# Side-chain replacements in a minibinder against acylphosphatase

The target was acylphosphatase: MSLVSVEYKVFGRVQGVFFRKYTAQTAKALRLVGWVKNEDDGTVVGVIQGKESSVEKMKDWLSKEGSPKSSINKCEFRNEKTIREFDFDEFIVKK

The starting binder was: DLSGLSPEDRRLIRIQIEFIIEQTNMLRDAARGGDPLTPDETLETLEEIAKALEFIDRRIRRAQ

The predicted pose of the binder on its target:
Amino acid sequence: MSLVSVEYKVFGRVQGVFFRKYTAQTAKALRLVGWVKNEDDGTVVGVIQGKESSVEKMKDWLSKEGSPKSSINKCEFRNEKTIREFDFDEFIVKK
Amino acid sequence: DLSGLSPEDRRLIRIQIEFIIEQTNMLRDAARGGDPLTPDETLETLEEIAKALEFIDRRIRRAQ
Repeated sequence: MSLVSVEYKVFGRVQGVFFRKYTAQTAKALRLVGWVKNEDDGTVVGVIQGKESSVEKMKDWLSKEGSPKSSINKCEFRNEKTIREFDFDEFIVKK
Repeated sequence: DLSGLSPEDRRLIRIQIEFIIEQTNMLRDAARGGDPLTPDETLETLEEIAKALEFIDRRIRRAQ
């Protein structure tokens, strides 16, 4: 069972629709750690780390579902890699 | 005079203005009996509007 780290960037109507709140709730339910933040360019970005199967489920959520009021145009993933230990203690929303 | 704004600043300001309009429309919809917002969601929406306005103000001040 490998642990995976991936960075993400979500494009669309994803700010001001409580996307970060739902991202944190979903990540915690999947036992993922990391963070989520709004960017000045209108995107939502962050890092998720956890079991490979949980990371894949979260990637699907970030790409296809999002928060109820959101409309996702695309989601980009970068620096996907296997890790031996977590870089974070929990999943947080960055301001 | 806004001629001192960089093309990037103009782009980011436009994004913030569109965002403020969307947030304001969401608040108006809830107030008119449309999709409701919880008190926490209402406060977050207002805080996001305030941050967007501050961002715009900073960029305009820098250009003057």

All structures and binding outcomes described here came from computational prediction, and none was measured.

## Design 1: Ile15Leu/Leu37Asn

In the Ile15Leu/Leu37Asn variant, predicted binding was weaker than in the starting binder, which served as the reference until a design improved on it. Binder Ile15, in helix 1, had rested against target Asp41, and Leu37, in the loop between the helices, against target Phe18 and Lys69. The variant could not be placed reliably on the target. Polar asparagine may have suited Phe18 poorly, but the effects of the two replacements were not separable.

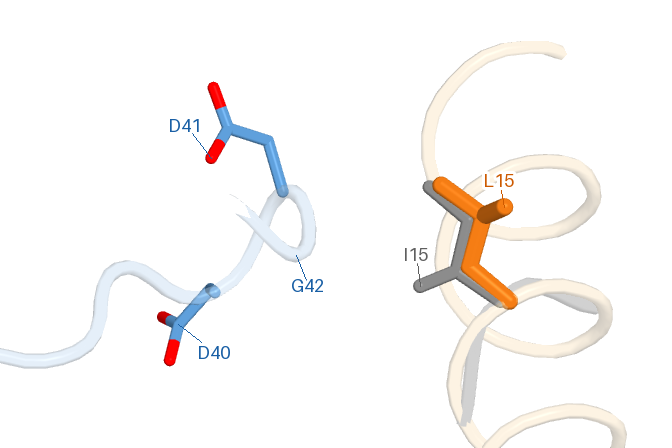
Ile15Leu, overlaid on the reference pose near target Asp40, Asp41 and Gly42, with the old side chain gray, the new one orange and target residues blue. Throughout, dashed lines are the polar contacts of just the one model drawn; the discussion ignores those that don't recur across predictions.

## Design 2: Thr45Trp

Introducing Thr45Trp was predicted to lower binding. Binder Thr45, in helix 2, had only grazed target Phe18, and tryptophan left the binding mode uncertain. The bulky indole may have crowded the binder residues already gathered around that ring.

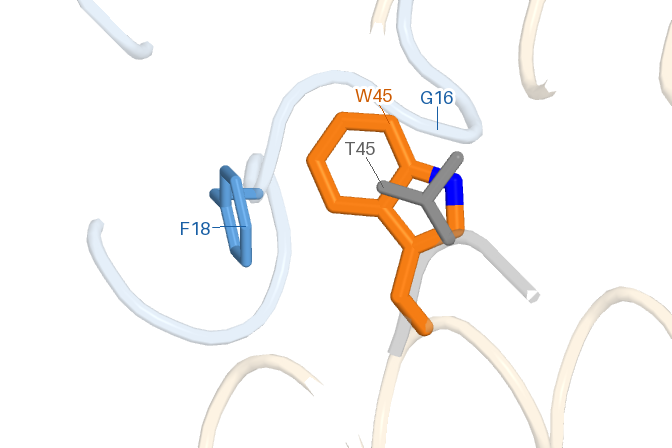
Thr45Trp beside target Gly16 and Phe18.

## Design 3: Glu41His

The binder carrying Glu41His underperformed the reference in predicted binding. Binder Glu41, in helix 2, had lain against target Phe18, whereas the histidine variant gave no dependable complex. Glutamate can offer its methylene groups to an aromatic ring while keeping its charge solvated, an arrangement that a rigid imidazole perhaps could not reproduce.

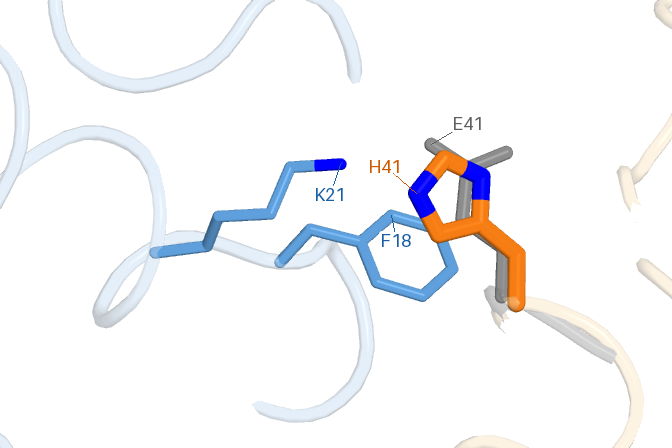
Glu41His, overlaid on the reference pose near target Phe18 and Lys21.

## Design 4: Gln23Leu

Under Gln23Leu, computed affinity went down. Binder Gln23, in helix 1, had sat against target Gly16 and hydrogen-bonded to its backbone. Glycine leaves the main chain accessible to a polar partner, and the leucine side chain cannot form such a bond, which plausibly explained why no well-defined complex emerged.

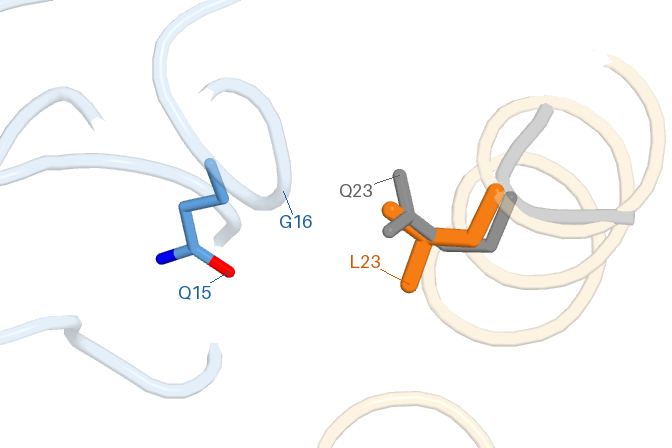
Gln23Leu, overlaid on the reference pose near target Gln15 and Gly16.

## Design 5: Glu41Tyr

Glu41Tyr was unfavorable for predicted binding. Tyrosine could in principle have stacked on target Phe18, which binder Glu41 had contacted, but the variant's position on the target was unresolved. Together with the histidine result, this suggested that a ring fitted poorly here.

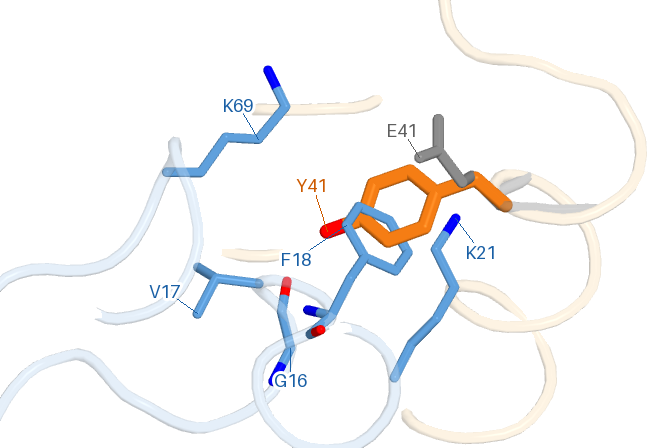
Glu41Tyr, overlaid on the reference pose near target Gly16, Val17, Phe18, Lys21 and Lys69.

## Design 6: Glu48Gly

For Glu48Gly, the predicted outcome was a loss of affinity. Binder Glu48 had formed a salt bridge with target Arg20, and the variant had no reliable docking geometry. Glycine removed that side chain but also tends to destabilize helices, so the loss could have reflected a less stable helix 2.

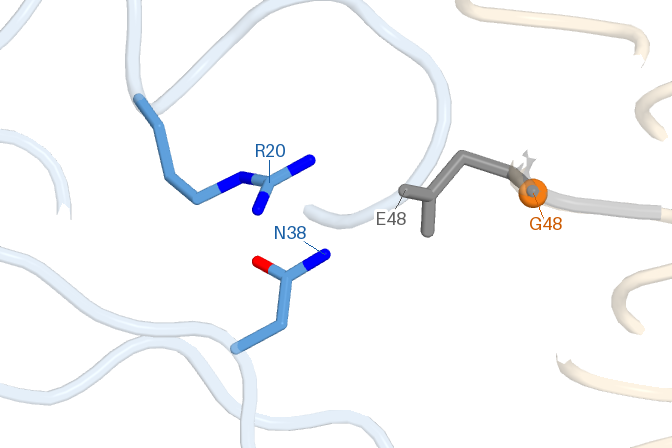
Glu48Gly, overlaid on the reference pose near target Arg20 and Asn38.

## Design 7: Glu22Asp

In the Glu22Asp variant, modelled binding was stronger than in the reference. Binder Glu22, in helix 1, had made only marginal contact with target Arg13, whereas Asp22 settled against it and formed a salt bridge. With the charge unchanged, the shorter side chain probably held its carboxylate in a better position. This design became the reference.

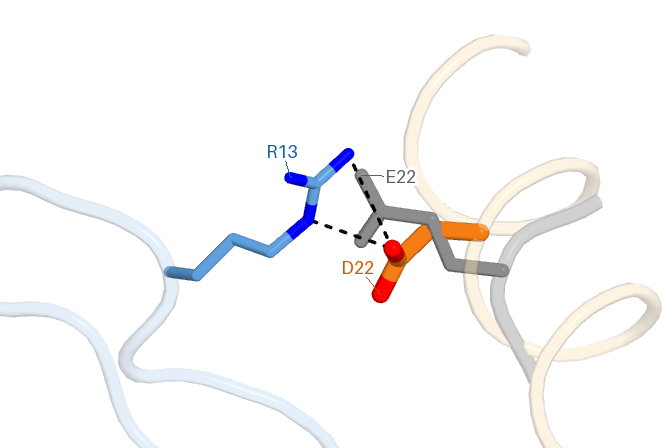
Glu22Asp beside target Arg13.

## Design 8: Gln16Asn/Arg59Tyr

Introducing Gln16Asn/Arg59Tyr was predicted to lower binding sharply. Binder Gln16, in helix 1, had hydrogen-bonded to the backbone of target Asp40, a residue that binder Arg59 brushed from helix 2. No trustworthy arrangement of the two chains was found. Asparagine may have been too short for the bond, and tyrosine removed a positive charge near an acid, but neither replacement was tested alone.

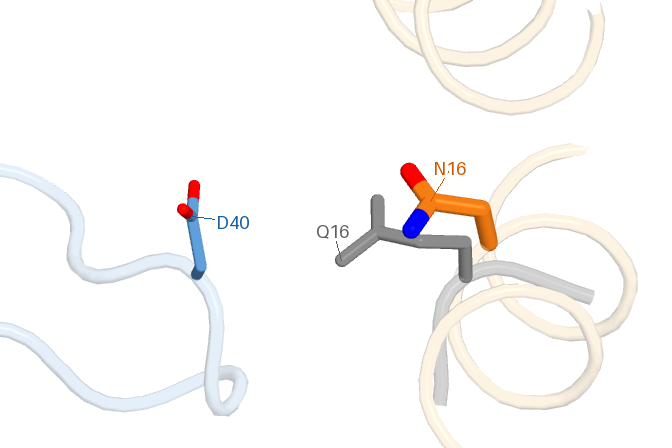
Gln16Asn beside target Asp40.

## Design 9: Leu37Glu

The binder carrying Leu37Glu fell far below the reference in predicted binding. Binder Leu37 had presented a nonpolar surface to target Phe18 and Lys69. Although glutamate might have paired with the lysine, the variant lacked a settled binding mode, suggesting that this site needed hydrophobic packing more than a complementary charge.

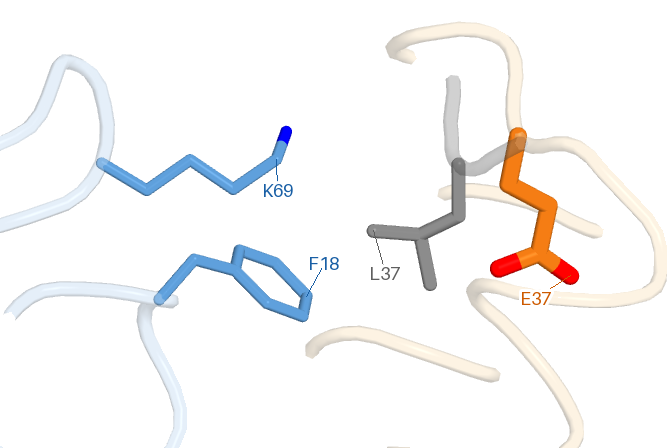
Leu37Glu, overlaid on the reference pose near target Phe18 and Lys69.

## Design 10: Gln16Lys

Under Gln16Lys, predicted affinity went up by a large margin. In place of the glutamine's hydrogen bond to the backbone of target Asp40, binder Lys16 lay against that residue and formed a salt bridge with it. A long, positively charged side chain appeared well suited to this acidic target loop. The design, carrying Gln16Lys/Glu22Asp, became the reference.

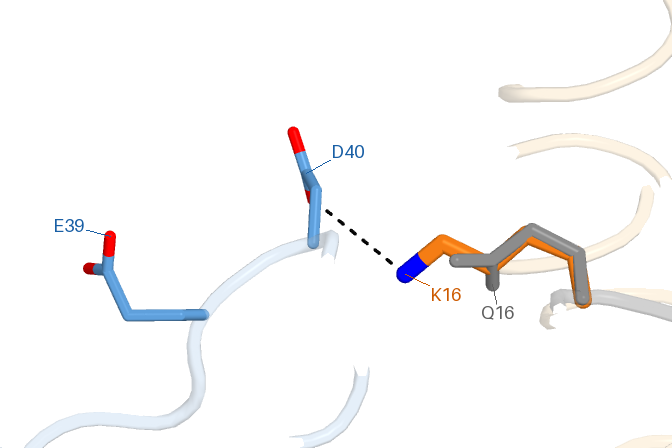
Gln16Lys beside target Glu39 and Asp40.

## Design 11: Asp22Gln/Glu48Asn

Asp22Gln/Glu48Asn was unfavorable for modelled binding. Binder Gln22 touched target Arg13 without the aspartate's salt bridge, and Asn48 exchanged the bridge to target Arg20 for a glancing contact with Gly16. Farther away, binder Leu12 lost its packing against target Asp41, as did binder Lys16 and Phe55 against Asp40. This design alone did not show which replacement was responsible.

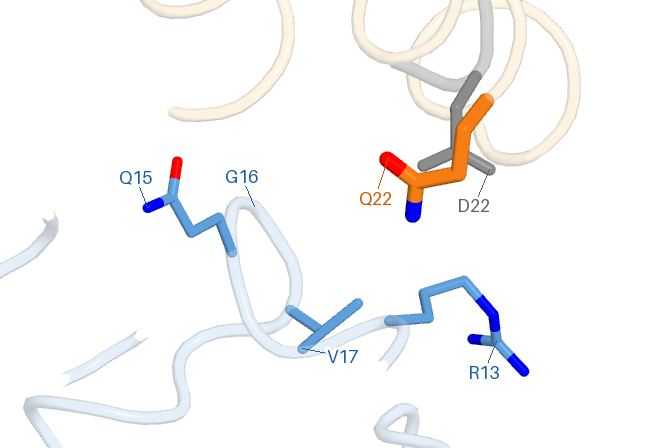
Asp22Gln beside target Arg13, Gln15, Gly16 and Val17.

## Design 12: Phe55Arg

For Phe55Arg, the predicted outcome was a large loss of affinity. Binder Phe55, in helix 2, had leaned on target Asp40. Arg55 kept that contact and added a salt bridge, while binder Asp22 gained packing against target Arg13, so the contacts did not explain the loss. The phenyl ring may have supported the local structure in a way that flexible, charged arginine could not.

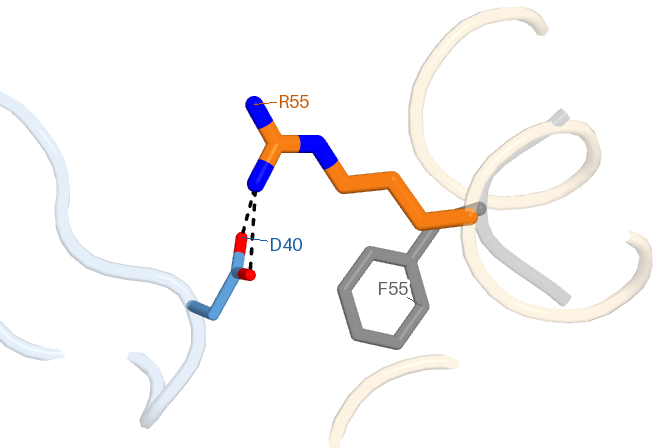
Phe55Arg beside target Asp40.

## Design 13: Glu41Asp

In the Glu41Asp variant, predicted binding was weaker than in the reference. The binder's new aspartate maintained the contact with target Phe18 and gained a salt bridge to target Lys21, leaving the decline unexplained by contacts. As histidine and tyrosine had also fared worse, the position seemed to prefer glutamate's combination of length and charge.

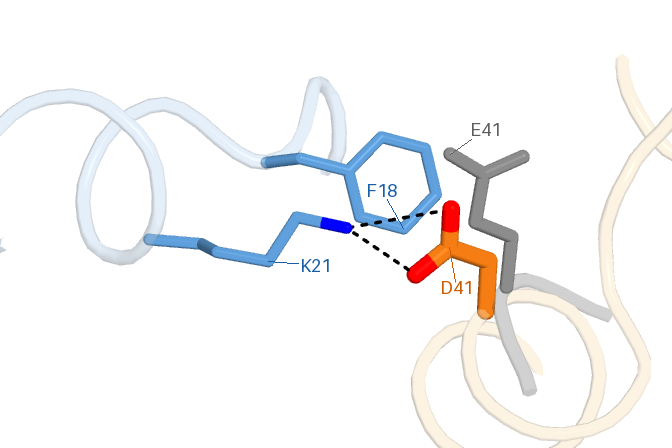
Glu41Asp beside target Phe18 and Lys21.

## Design 14: Leu37Phe

Introducing Leu37Phe greatly lowered computed binding. In the reference, binder Leu37 rested on target Phe18, whereas Phe37 contacted target Lys69 instead. Hydrophobicity alone therefore seemed insufficient, and leucine's smaller, branched shape probably mattered for the fit against Phe18.

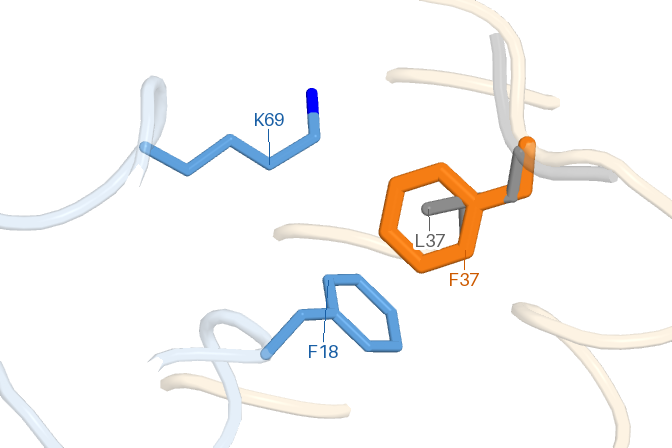
Leu37Phe beside target Phe18 and Lys69.

## Design 15: Glu48Asn

The binder carrying Glu48Asn roughly matched the reference in predicted binding and did not replace it. Binder Asn48 gave up the salt bridge to target Arg20 and only skimmed Gly16, while binder Lys16 lost its packing against target Asp40. The Arg20 bridge thus appeared dispensable. This pointed to Asp22Gln as the damaging replacement in design 11, and favored helix destabilization as the explanation for design 6.

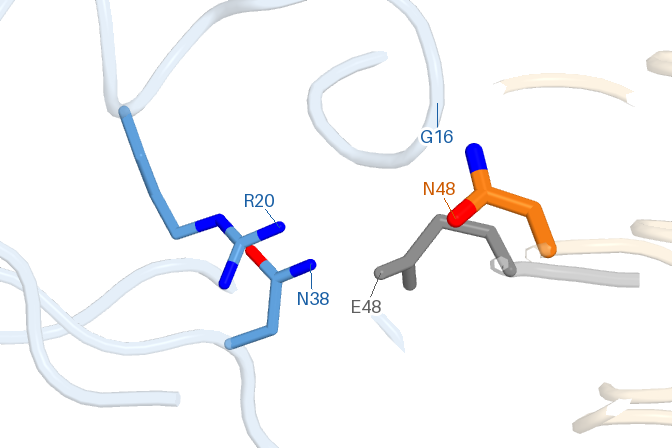
Glu48Asn beside target Gly16, Arg20 and Asn38.

## Design 16: Lys16His

Under Lys16His, expected affinity went down. Binder His16 still touched target Asp40 but formed no salt bridge, and binder Leu12 lost its packing against target Asp41. Histidine is shorter than lysine and mostly uncharged at neutral pH, which probably made it a poorer partner for the carboxylate.

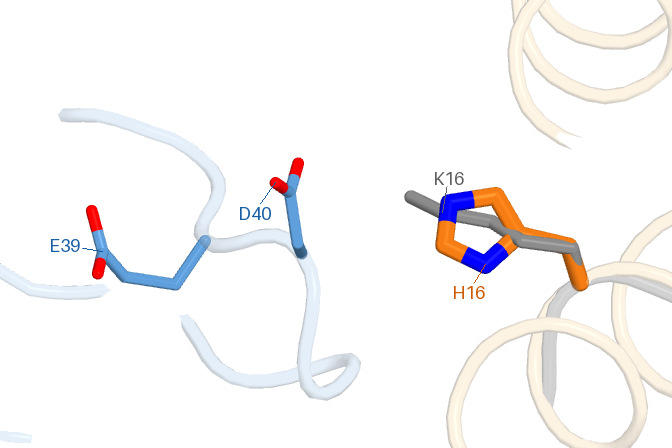
Lys16His beside target Glu39 and Asp40.

## Design 17: Glu48Asn/Lys51Asp

Glu48Asn/Lys51Asp was favorable for predicted binding. Binder Asn48 again traded the bridge to target Arg20 for a faint contact with Gly16, and position 51, in helix 2, made no persistent target contact as lysine or aspartate. Binder Leu12 and Lys16 lost packing against target Asp41 and Asp40, respectively, so direct contacts did not account for the gain.

Because Glu48Asn alone had been neutral, the benefit was attributable to Lys51Asp, at least alongside Asn48. Binder Lys51 had lain near the like-charged target Arg20 in the starting complex, and reversing its charge may have relieved repulsion. Both replacements were carried into the new reference.

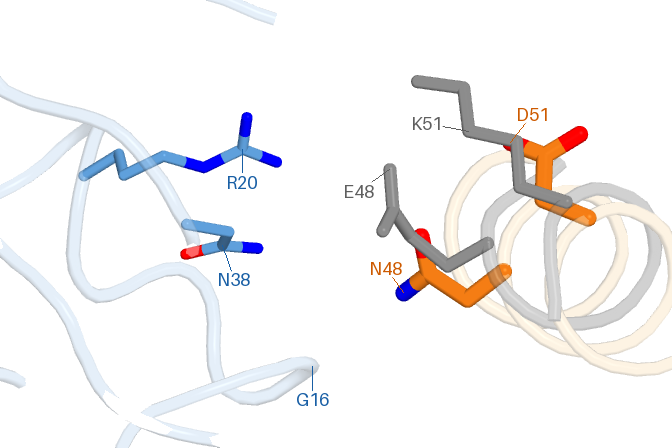
Glu48Asn/Lys51Asp with target Gly16, Arg20 and Asn38.

## Design 18: Phe55Val

For Phe55Val, the predicted outcome was a steep loss of affinity. Unlike binder Phe55, which had rested on target Asp40, Val55 made no lasting target contact. Binder Leu12 and Ile15 also lost their packing against target Asp40 and Asp41, respectively, and binder Lys16 lost its salt bridge. Taken with Phe55Arg, this suggested that the large aromatic side chain helped seat this end of the binder.

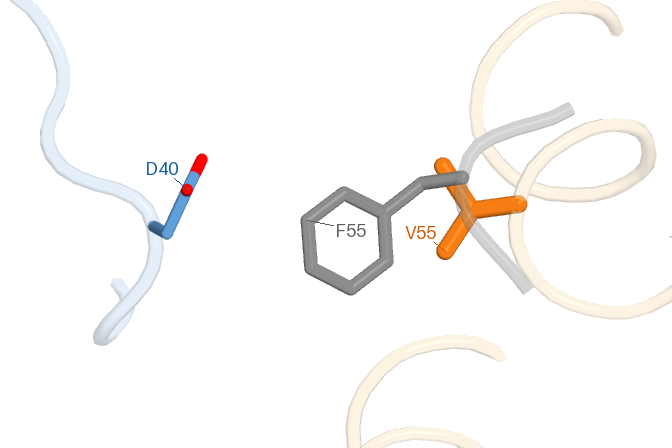
Phe55Val near target Asp40.

## Final sequence and target preferences

The best binder was design 17, which carried Gln16Lys/Glu22Asp/Glu48Asn/Lys51Asp. Its predicted binding was far better than that of the starting binder, and its interface was modelled with confidence.

Its sequence was: DLSGLSPEDRRLIRIKIEFIIDQTNMLRDAARGGDPLTPDETLETLENIADALEFIDRRIRRAQ

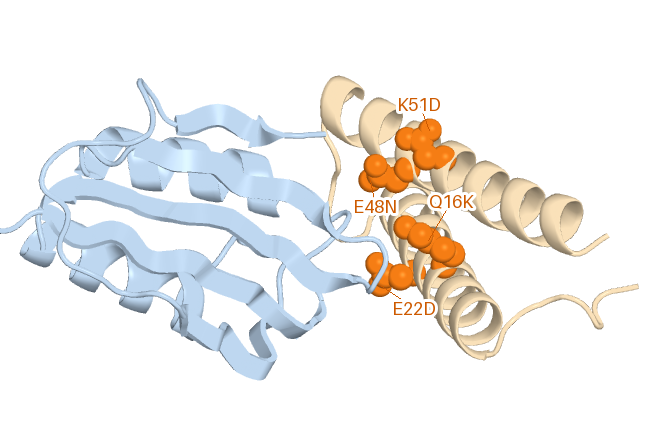
The final complex, with the target pale blue, the binder pale orange and the side chains that differ from the start as orange spheres.

At the target's acidic loop, the predictions favored a long cation at binder position 16, paired with Asp40, among nonpolar neighbors: binder Leu12 and Phe55 against Asp40, and Ile15 against Asp41. Target Arg13 was best served by a short acid at binder position 22. Nearby, binder Phe19 covered target Gln15 and Gly16, and a hydrogen-bonding glutamine at position 23 was preferred for the Gly16 backbone.

Around target Phe18, the predictions favored leucine at binder position 37 and glutamate at 41, accompanied by Met26 and Glu44. Target Lys69 contacted binder Leu37, formed a salt bridge with Asp35 and hydrogen-bonded to the backbone of Pro36. Near target Arg20, a direct salt bridge appeared unnecessary, and with binder Asn48 in place, aspartate was preferred to lysine at position 51.

The predictions disfavored rings at binder positions 37, 41 and 45, an acid at 37, a shorter acid at 41, leucine at 23, glycine at 48, and arginine or valine at 55. An added salt bridge did not by itself ensure better predicted binding, as positions 41 and 55 both showed.